Mutations in a nanobody designed against a Bifidobacterium XRE family regulator

The starting design is a 123-residue nanobody modelled on its target, an XRE family transcriptional regulator from Bifidobacterium, against which it sits mainly through CDR2 and CDR3. All structures and effects described here are computed, and none is measured.

Target sequence: MTYENPVKDITTERIAELLKQRSITQMQYAEVLNVSQPVVSDKLAGKIVFTSKDIKKTAISLGVTTDYLFGLTDDANVIGKESYL

Starting design: QVQLQESGGGLVQAGGSLRLSCAASERISDRYVVGWFRQAPGREREFLAQIFVPLGLKYYAESVKDRTTISRDNAKNTVYLEMNNLNADDTGIYFCAAVDIYDDEFTGEFAYWGQGTQVTVSS

The predicted pose of the binder on its target:
């Protein structure tokens, strides 16, 4: 039985794109999230969700805002716009 | 709890460079993001740069990225900030900050702050 990959939400799509743009492997990203690589693979495939802590770790480690990750802004490059408080 | 100590501040001539150090009281190579901030008198604290220490993943404020470098030395348990082509607007107190992103209490914000080191840029 073959399934098309499910349509991913905006958060998953933006994370996947950041990993590609920054040349960050799934193994490296697993270290950011403190999970196994298979768990990262499942999250990126849309099989399990990114938790709120995953989003916070991603934002601070990769230098983007949570607003960008949640799709609340289209600004793909938020580098240099704010201090984290 | 990690304690941070900045060093390398002082008087610098305009057009010159600074190299600041942030020494940590415990190992930061495993799980920390370390950032650099500054605060000019009467202004809000401004983000400059950060590094996810385990992987060396770096992010810079756009206003300073063309003249700023963040780096780490895991053997010395230290993170550095270098900034070139200084001008009077770079005068202020420079702080390093750190957060253990694997901490159960992680909020998404920096948790530990150094006391700061003064940088004064003369004309």
């Amino acid at each position: 039985m073959t399934y098309e990959n499910p349509v991913k939400d905006i958060t998953t799509e933006r994370i996947a794109e950041l990993l590609k743009q920054r040349s960050i492997t799934q193994m490296q990203y697993a270290e950011v999230l403190n999970v196994s690589q298979p768990v990262v693979s499942d999250k990126l495939a849309g099989k399990i969700v990114f938790t709120s802590k995953d989003i916070k770790k991603t934002a601070i480690s990769l230098g983007v805002t949570t607003d960008y990750l949640f799709g609340l802004t289209d600004d793909a490059n938020v580098i240099g716009k704010e201090s984290y408080l | 709890q990690v304690q941070l100590q900045e060093s390398g501040g002082g008087l610098v001539q305009a057009g010159g460079s600074l190299r600041l150090s942030c020494a940590a009281s415990e190992r930061i190579s495993d799980r920390y993001v370390v950032g650099w901030f500054r605060q000019a008198p009467g202004r809000e604290r401004e983000f400059l740069a950060q590094i996810f220490v385990p992987l060396g993943l770096k992010y810079y404020a756009e206003s300073v990225k063309d003249r700023t470098t963040i780096s780490r030395d895991n053997a010395k348990n230290t993170v550095y900030l270098e900034m070139n082509n200084l001008n009077a607007d770079d005068t202020g107190i420079y702080f390093c900050a750190a957060v253990d992103i694997y901490d159960d209490e992680f909020t998404g914000e920096f948790a530990y702050w150094g006391q700061g080191t003064q940088v004064t840029v003369s004309s």

Numbering is sequential along each chain, with no antibody scheme. CDR2 lies across target Ile24, Gln28, Glu31 and Val32 and reaches Gly63. CDR3 covers target Asn34 and the helix bearing Lys53, Lys56, Lys57 and Ile60, and residues from every CDR meet at Ile60. Each candidate is made from and compared with the best design so far, the incumbent.

The first candidate has phenylalanine in place of Val33, a CDR1 residue resting on target Ile60. Computed against the incumbent, the outcome is strongly negative for binding. No reliable bound arrangement emerges, perhaps because the ring cannot fit at this crowded spot.

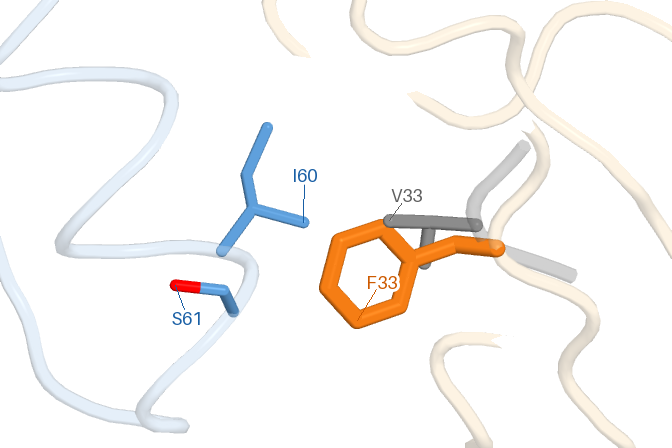
Phenylalanine in place of Val33 near target Ile60 and Ser61, with the old side chain gray, the new one orange and target residues blue. Here and below, any dashes link polar atoms that lie close in one sampled model; some don't hold up in repeat predictions, and the text doesn't count them.

Another candidate combines phenylalanine in place of both Tyr59 (CDR2) and Tyr102, methionine in place of Phe106 and arginine in place of Gly108 (all CDR3). Tyr59 touches target Gly63 and Ile79, while Tyr102 hydrogen-bonds to the Glu31 backbone and touches Asn34. Phe106 covers target Lys56, Lys57 and Ile60, and Gly108 only grazes that helix. The mutant's predicted binding is diminished. Phe102 lacks the hydrogen bond, Met106 leaves target Lys57, Phe59 meets target Arg22 and Arg108 finds no lasting partner, but their effects cannot be separated.

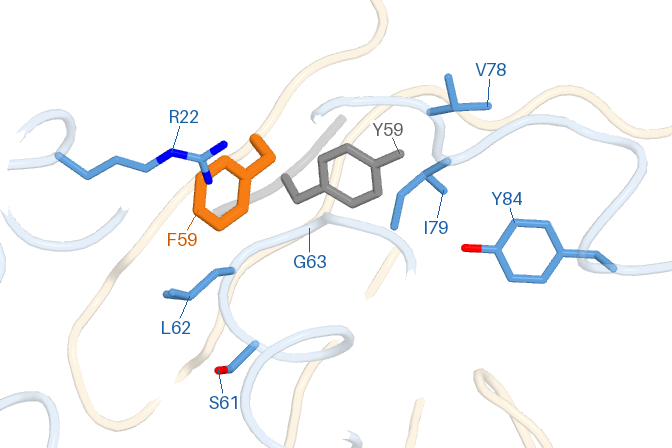
Phenylalanine in place of Tyr59, near target Arg22, Gly63 and Ile79.

Leucine in place of Tyr102 changes only the residue bonded to the target Glu31 backbone. The substitution reduces predicted affinity. Leucine still touches target Asn34, but its side chain cannot donate a hydrogen bond, which probably explains the loss.

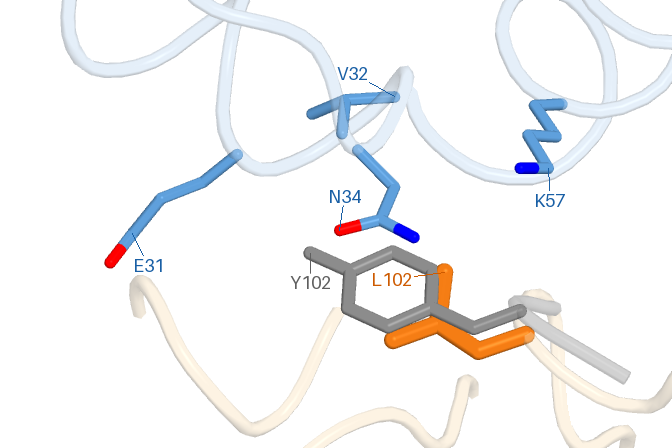
Leucine in place of Tyr102, near target Glu31 and Asn34.

Phenylalanine in place of Tyr102, now alone, removes just the hydroxyl from that same residue. With it introduced, modelled affinity falls steeply. The ring lies against target Asn34 and Lys57 without bonding to Glu31, which points to the hydroxyl as the valuable feature. The contacts do not explain why this costs more than leucine or the earlier combination.

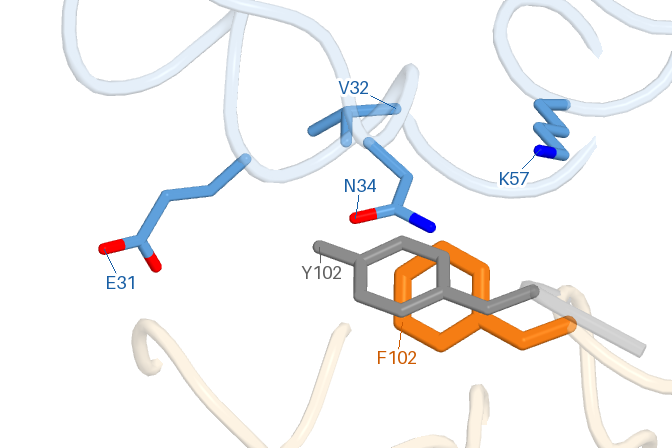
Phenylalanine in place of Tyr102, near target Glu31, Asn34 and Lys57.

The next candidate has valine in place of Ile101, arginine in place of Tyr102, aspartate in place of Glu105 and glutamate in place of Ala111, all in CDR3. Ile101 leans on target Lys57, Tyr102 holds the Glu31 backbone, and the other two have no stable partner. This is likely a poorer binder than the incumbent. Val101 gains a backbone hydrogen bond to target Lys57 and the new acidic residues stay unengaged. Arg102 keeps only the target Asn34 contact, so the missing Glu31 bond is again a plausible, though not isolated, cause.

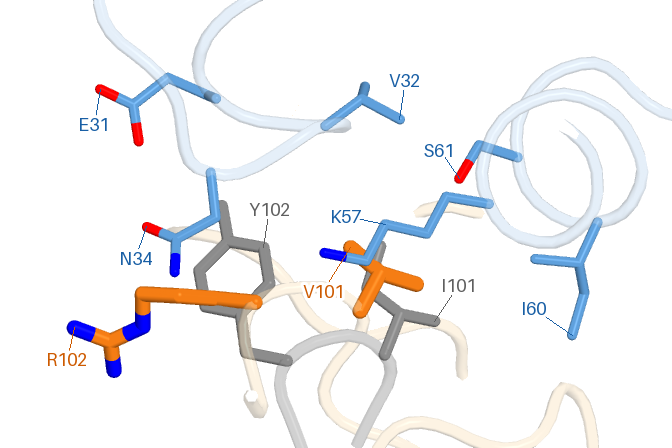
Arginine in place of Tyr102 and valine in place of Ile101, near target Glu31, Asn34 and Lys57.

Asparagine in place of Tyr59 shortens the side chain lying on target Gly63 and Ile79. Provided it is present, the binder's hold is expected to tighten. Asn59 hydrogen-bonds to target Arg22 and the Gly63 backbone and nestles against Leu62. A compact amide appears to suit the exposed backbone where this helix ends. The mutation is carried forward.

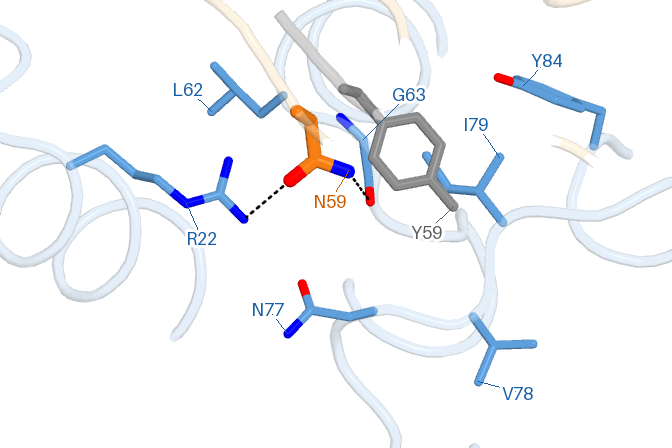
Asparagine in place of Tyr59, near target Arg22, Leu62 and Gly63.

Methionine in place of Phe110 replaces a CDR3 ring that contacts target Ile60 and Tyr84. The computed outcome is positive for binding. Met110 itself only brushes target Ile60, but binder Gln50 now presses on that residue and the binder Lys58 backbone bonds to target Arg22. A flexible side chain may let its neighbours settle. The incumbent now carries Asn59 and Met110.

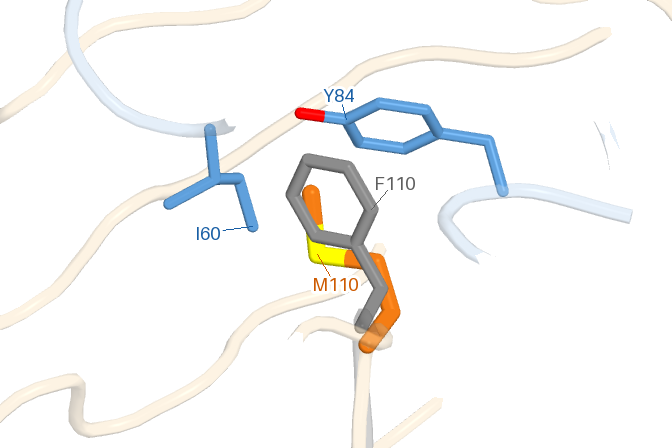
Methionine in place of Phe110, near target Ile60 and Tyr84.

Tryptophan in place of Leu57 enlarges a CDR2 residue touching target Ile24. Predicted binding of this mutant is diminished. The indole also spreads over target Gln28, Val32, Ser61 and Leu62, yet binder Lys58 loses target Arg22 and binder Ile101 loses target Lys57. Its bulk may disturb the surrounding fit.

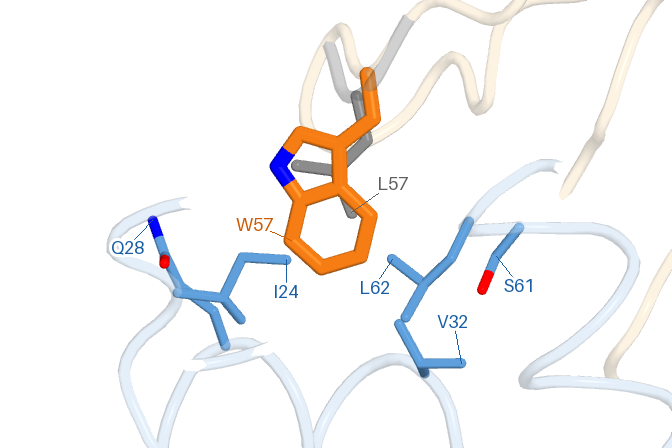
Tryptophan in place of Leu57, near target Ile24, Gln28, Val32, Ser61 and Leu62.

Lysine in place of Leu55 puts a charge on the CDR2 position covering target Gln28 and Glu31. The substitution sharply reduces modelled affinity. Lys55 forms a salt bridge with target Glu31, but the new Gln50 and Lys58 contacts disappear. An exposed ion pair may not repay the loss of hydrophobic cover.

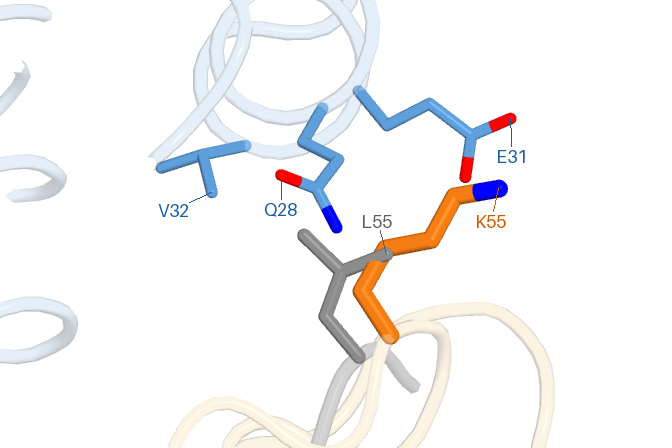
Lysine in place of Leu55, near target Gln28 and Glu31.

Isoleucine in place of Val99 lengthens a CDR3 residue that scarcely reaches target Ile60. With it introduced, predicted affinity holds steady. Ile99 makes firmer contact with Ile60, and the binder shifts so that its framework Phe37 and Arg45 engage target Glu82. Hydrogen bonds from binder Lys58 and Asn59 are lost, apparently offsetting the gains, and Val99 stays.

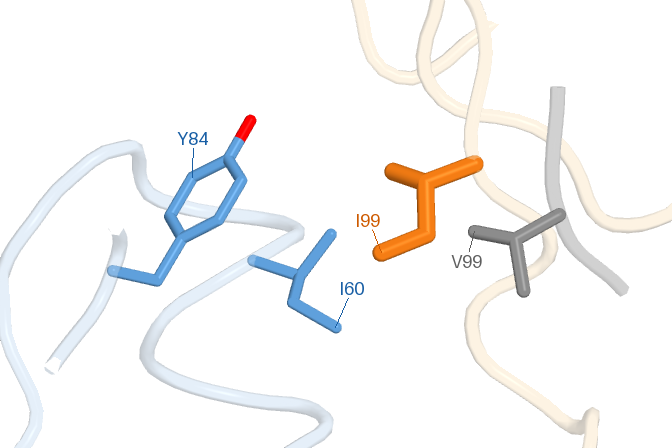
Isoleucine in place of Val99, near target Ile60 and Tyr84.

Methionine in place of Asn59 removes an amide that, in the incumbent, bonds to target Arg22 and the Ser61 backbone. This is likely a far poorer binder. Met59 touches target Arg22 and Leu62 without hydrogen-bonding, and binder Asp104 loses its backbone bond to target Lys53. The site seems to need polar contact with the target backbone.

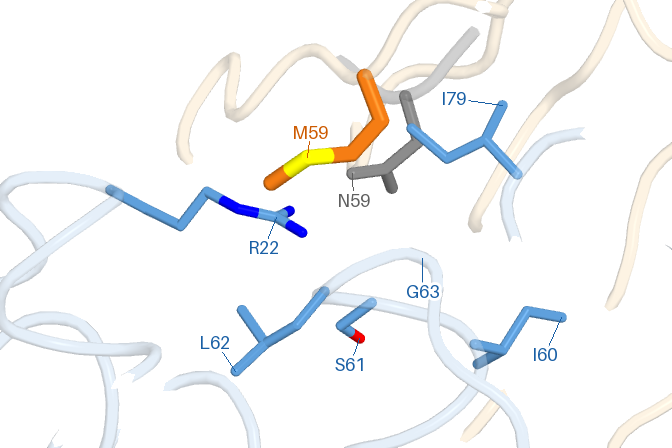
Methionine in place of Asn59, near target Arg22, Ser61 and Leu62.

Aspartate in place of Ile101 changes the residue leaning on target Lys57. With aspartate present, the hold is expected to loosen greatly. Asp101 touches that lysine and bonds to it through the backbone, but forms no salt bridge. A carboxylate is probably costly so close to the hydrophobic target Val32 and Ile60.

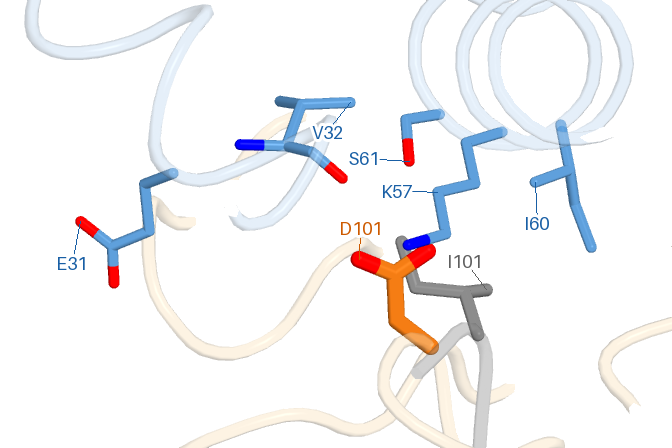
Aspartate in place of Ile101, near target Val32, Lys57 and Ile60.

A further candidate has phenylalanine in place of Leu55, tryptophan in place of Leu57, valine in place of Ile101 and serine in place of Thr107. The old residues respectively cover target Gln28 and Glu31, touch Ile24, lean on Lys57 and graze Lys56. The computed outcome is positive for binding. Phe55 keeps the leucine's partners, Trp57 fills the patch between target Ile24 and Leu62, Val101 adds target Ile60, and Ser107 skims target Leu85. The binder shifts, forming a salt bridge from its Arg45 to target Glu82 and giving up its bonds to target Arg22. Since tryptophan alone is unfavorable, its companions may help accommodate it, though none can be credited individually. All four are carried forward.

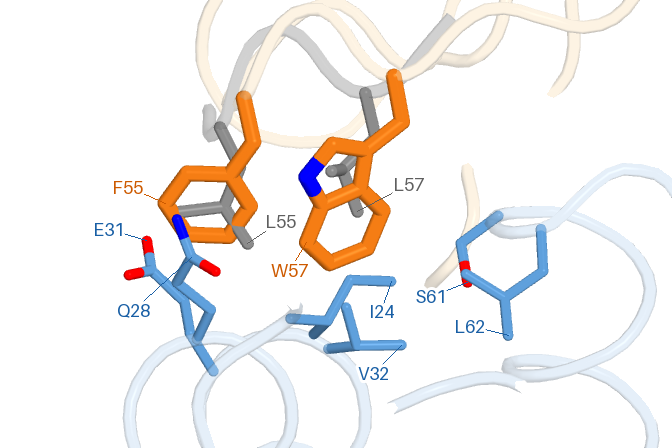
Tryptophan in place of Leu57 and phenylalanine in place of Leu55, near target Ile24, Gln28, Glu31, Val32 and Leu62.

Tyrosine in place of Asn59 restores the original residue where the amide now bonds to the target Leu62 backbone and touches Gly63. The mutant's predicted binding is diminished. Tyr59 hydrogen-bonds to target Arg22, but the backbone bond goes, and binder Trp57 and Val101 lose contacts. A bond to Arg22 does not seem to substitute for one to the backbone.

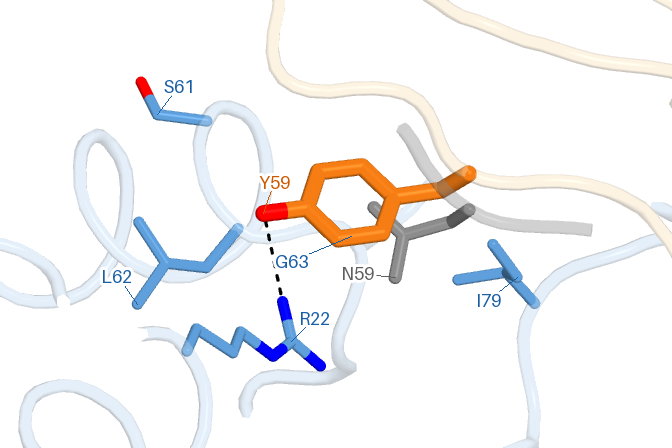
Tyrosine in place of Asn59, near target Arg22, Leu62 and Gly63.

Isoleucine in place of Val99 is tried on the new incumbent, where valine still only grazes target Ile60. The substitution is neutral for predicted affinity. Closer contact with Ile60 seems to add little to an already well-covered residue, and valine is retained.

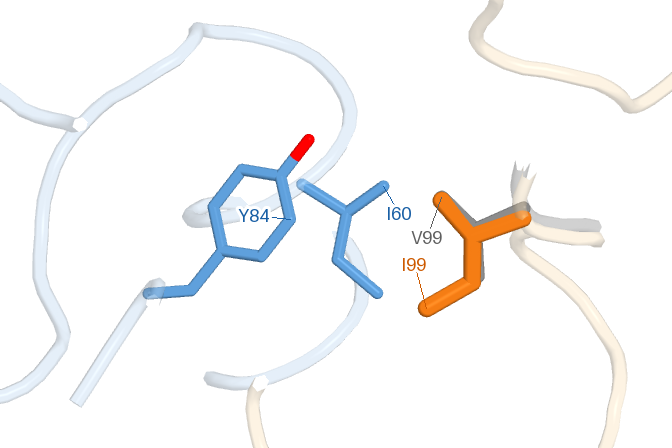
Isoleucine in place of Val99, beside target Ile60 and Tyr84.

Another candidate has aspartate in place of Phe55, alanine in place of Asn59, threonine in place of Ser107 and lysine in place of Glu109. The old residues respectively cover target Gln28 and Glu31, bond to the Leu62 backbone, skim Leu85 and touch Ser83. With these introduced, modelled affinity falls steeply, and no dependable complex is obtained. An acid facing target Glu31 and the loss of the amide are plausible causes, but neither is isolated.

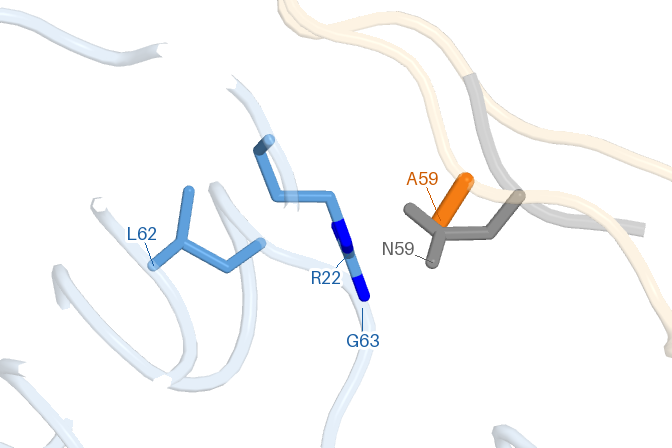
Alanine in place of Asn59, near target Arg22, Leu62 and Gly63.

The best design overall carries Phe55, Trp57, Asn59, Val101, Ser107 and Met110. It is predicted to bind far better than the starting design, with a confidently modelled interface.

Final design: QVQLQESGGGLVQAGGSLRLSCAASERISDRYVVGWFRQAPGREREFLAQIFVPFGWKNYAESVKDRTTISRDNAKNTVYLEMNNLNADDTGIYFCAAVDVYDDEFSGEMAYWGQGTQVTVSS

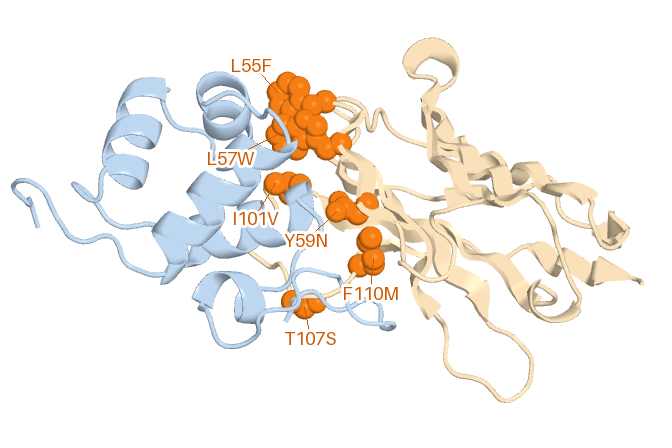
The final complex, with the target pale blue, the binder pale orange and side chains that differ from the start as orange spheres.

The predictions favor hydrophobic cover over target Ile60 and the patch around Ile24, Val32 and Leu62, anchored by hydrogen bonds to the target backbone. On the binder, this means a small side chain at 33, tyrosine at 102 for the Glu31 backbone, asparagine at 59 for the end of the helix, and nonpolar residues at 55 and 101. Tryptophan at 57 is favored only in company, here with Phe55, Val101 and Ser107. Methionine is preferred to phenylalanine at 110, while 99 accepts valine or isoleucine. Binder Phe52 and Phe106 add packing, Gln50 bonds to the target Ile60 backbone, and binder Asp104 and Arg45 pair with target Lys53 and Glu82, though none of these is tested alone. The predictions disfavor bulk at 33, replacement of Tyr102, long or aromatic side chains at 59, and charges at 55 or 101, even when an opposite charge lies nearby on the target.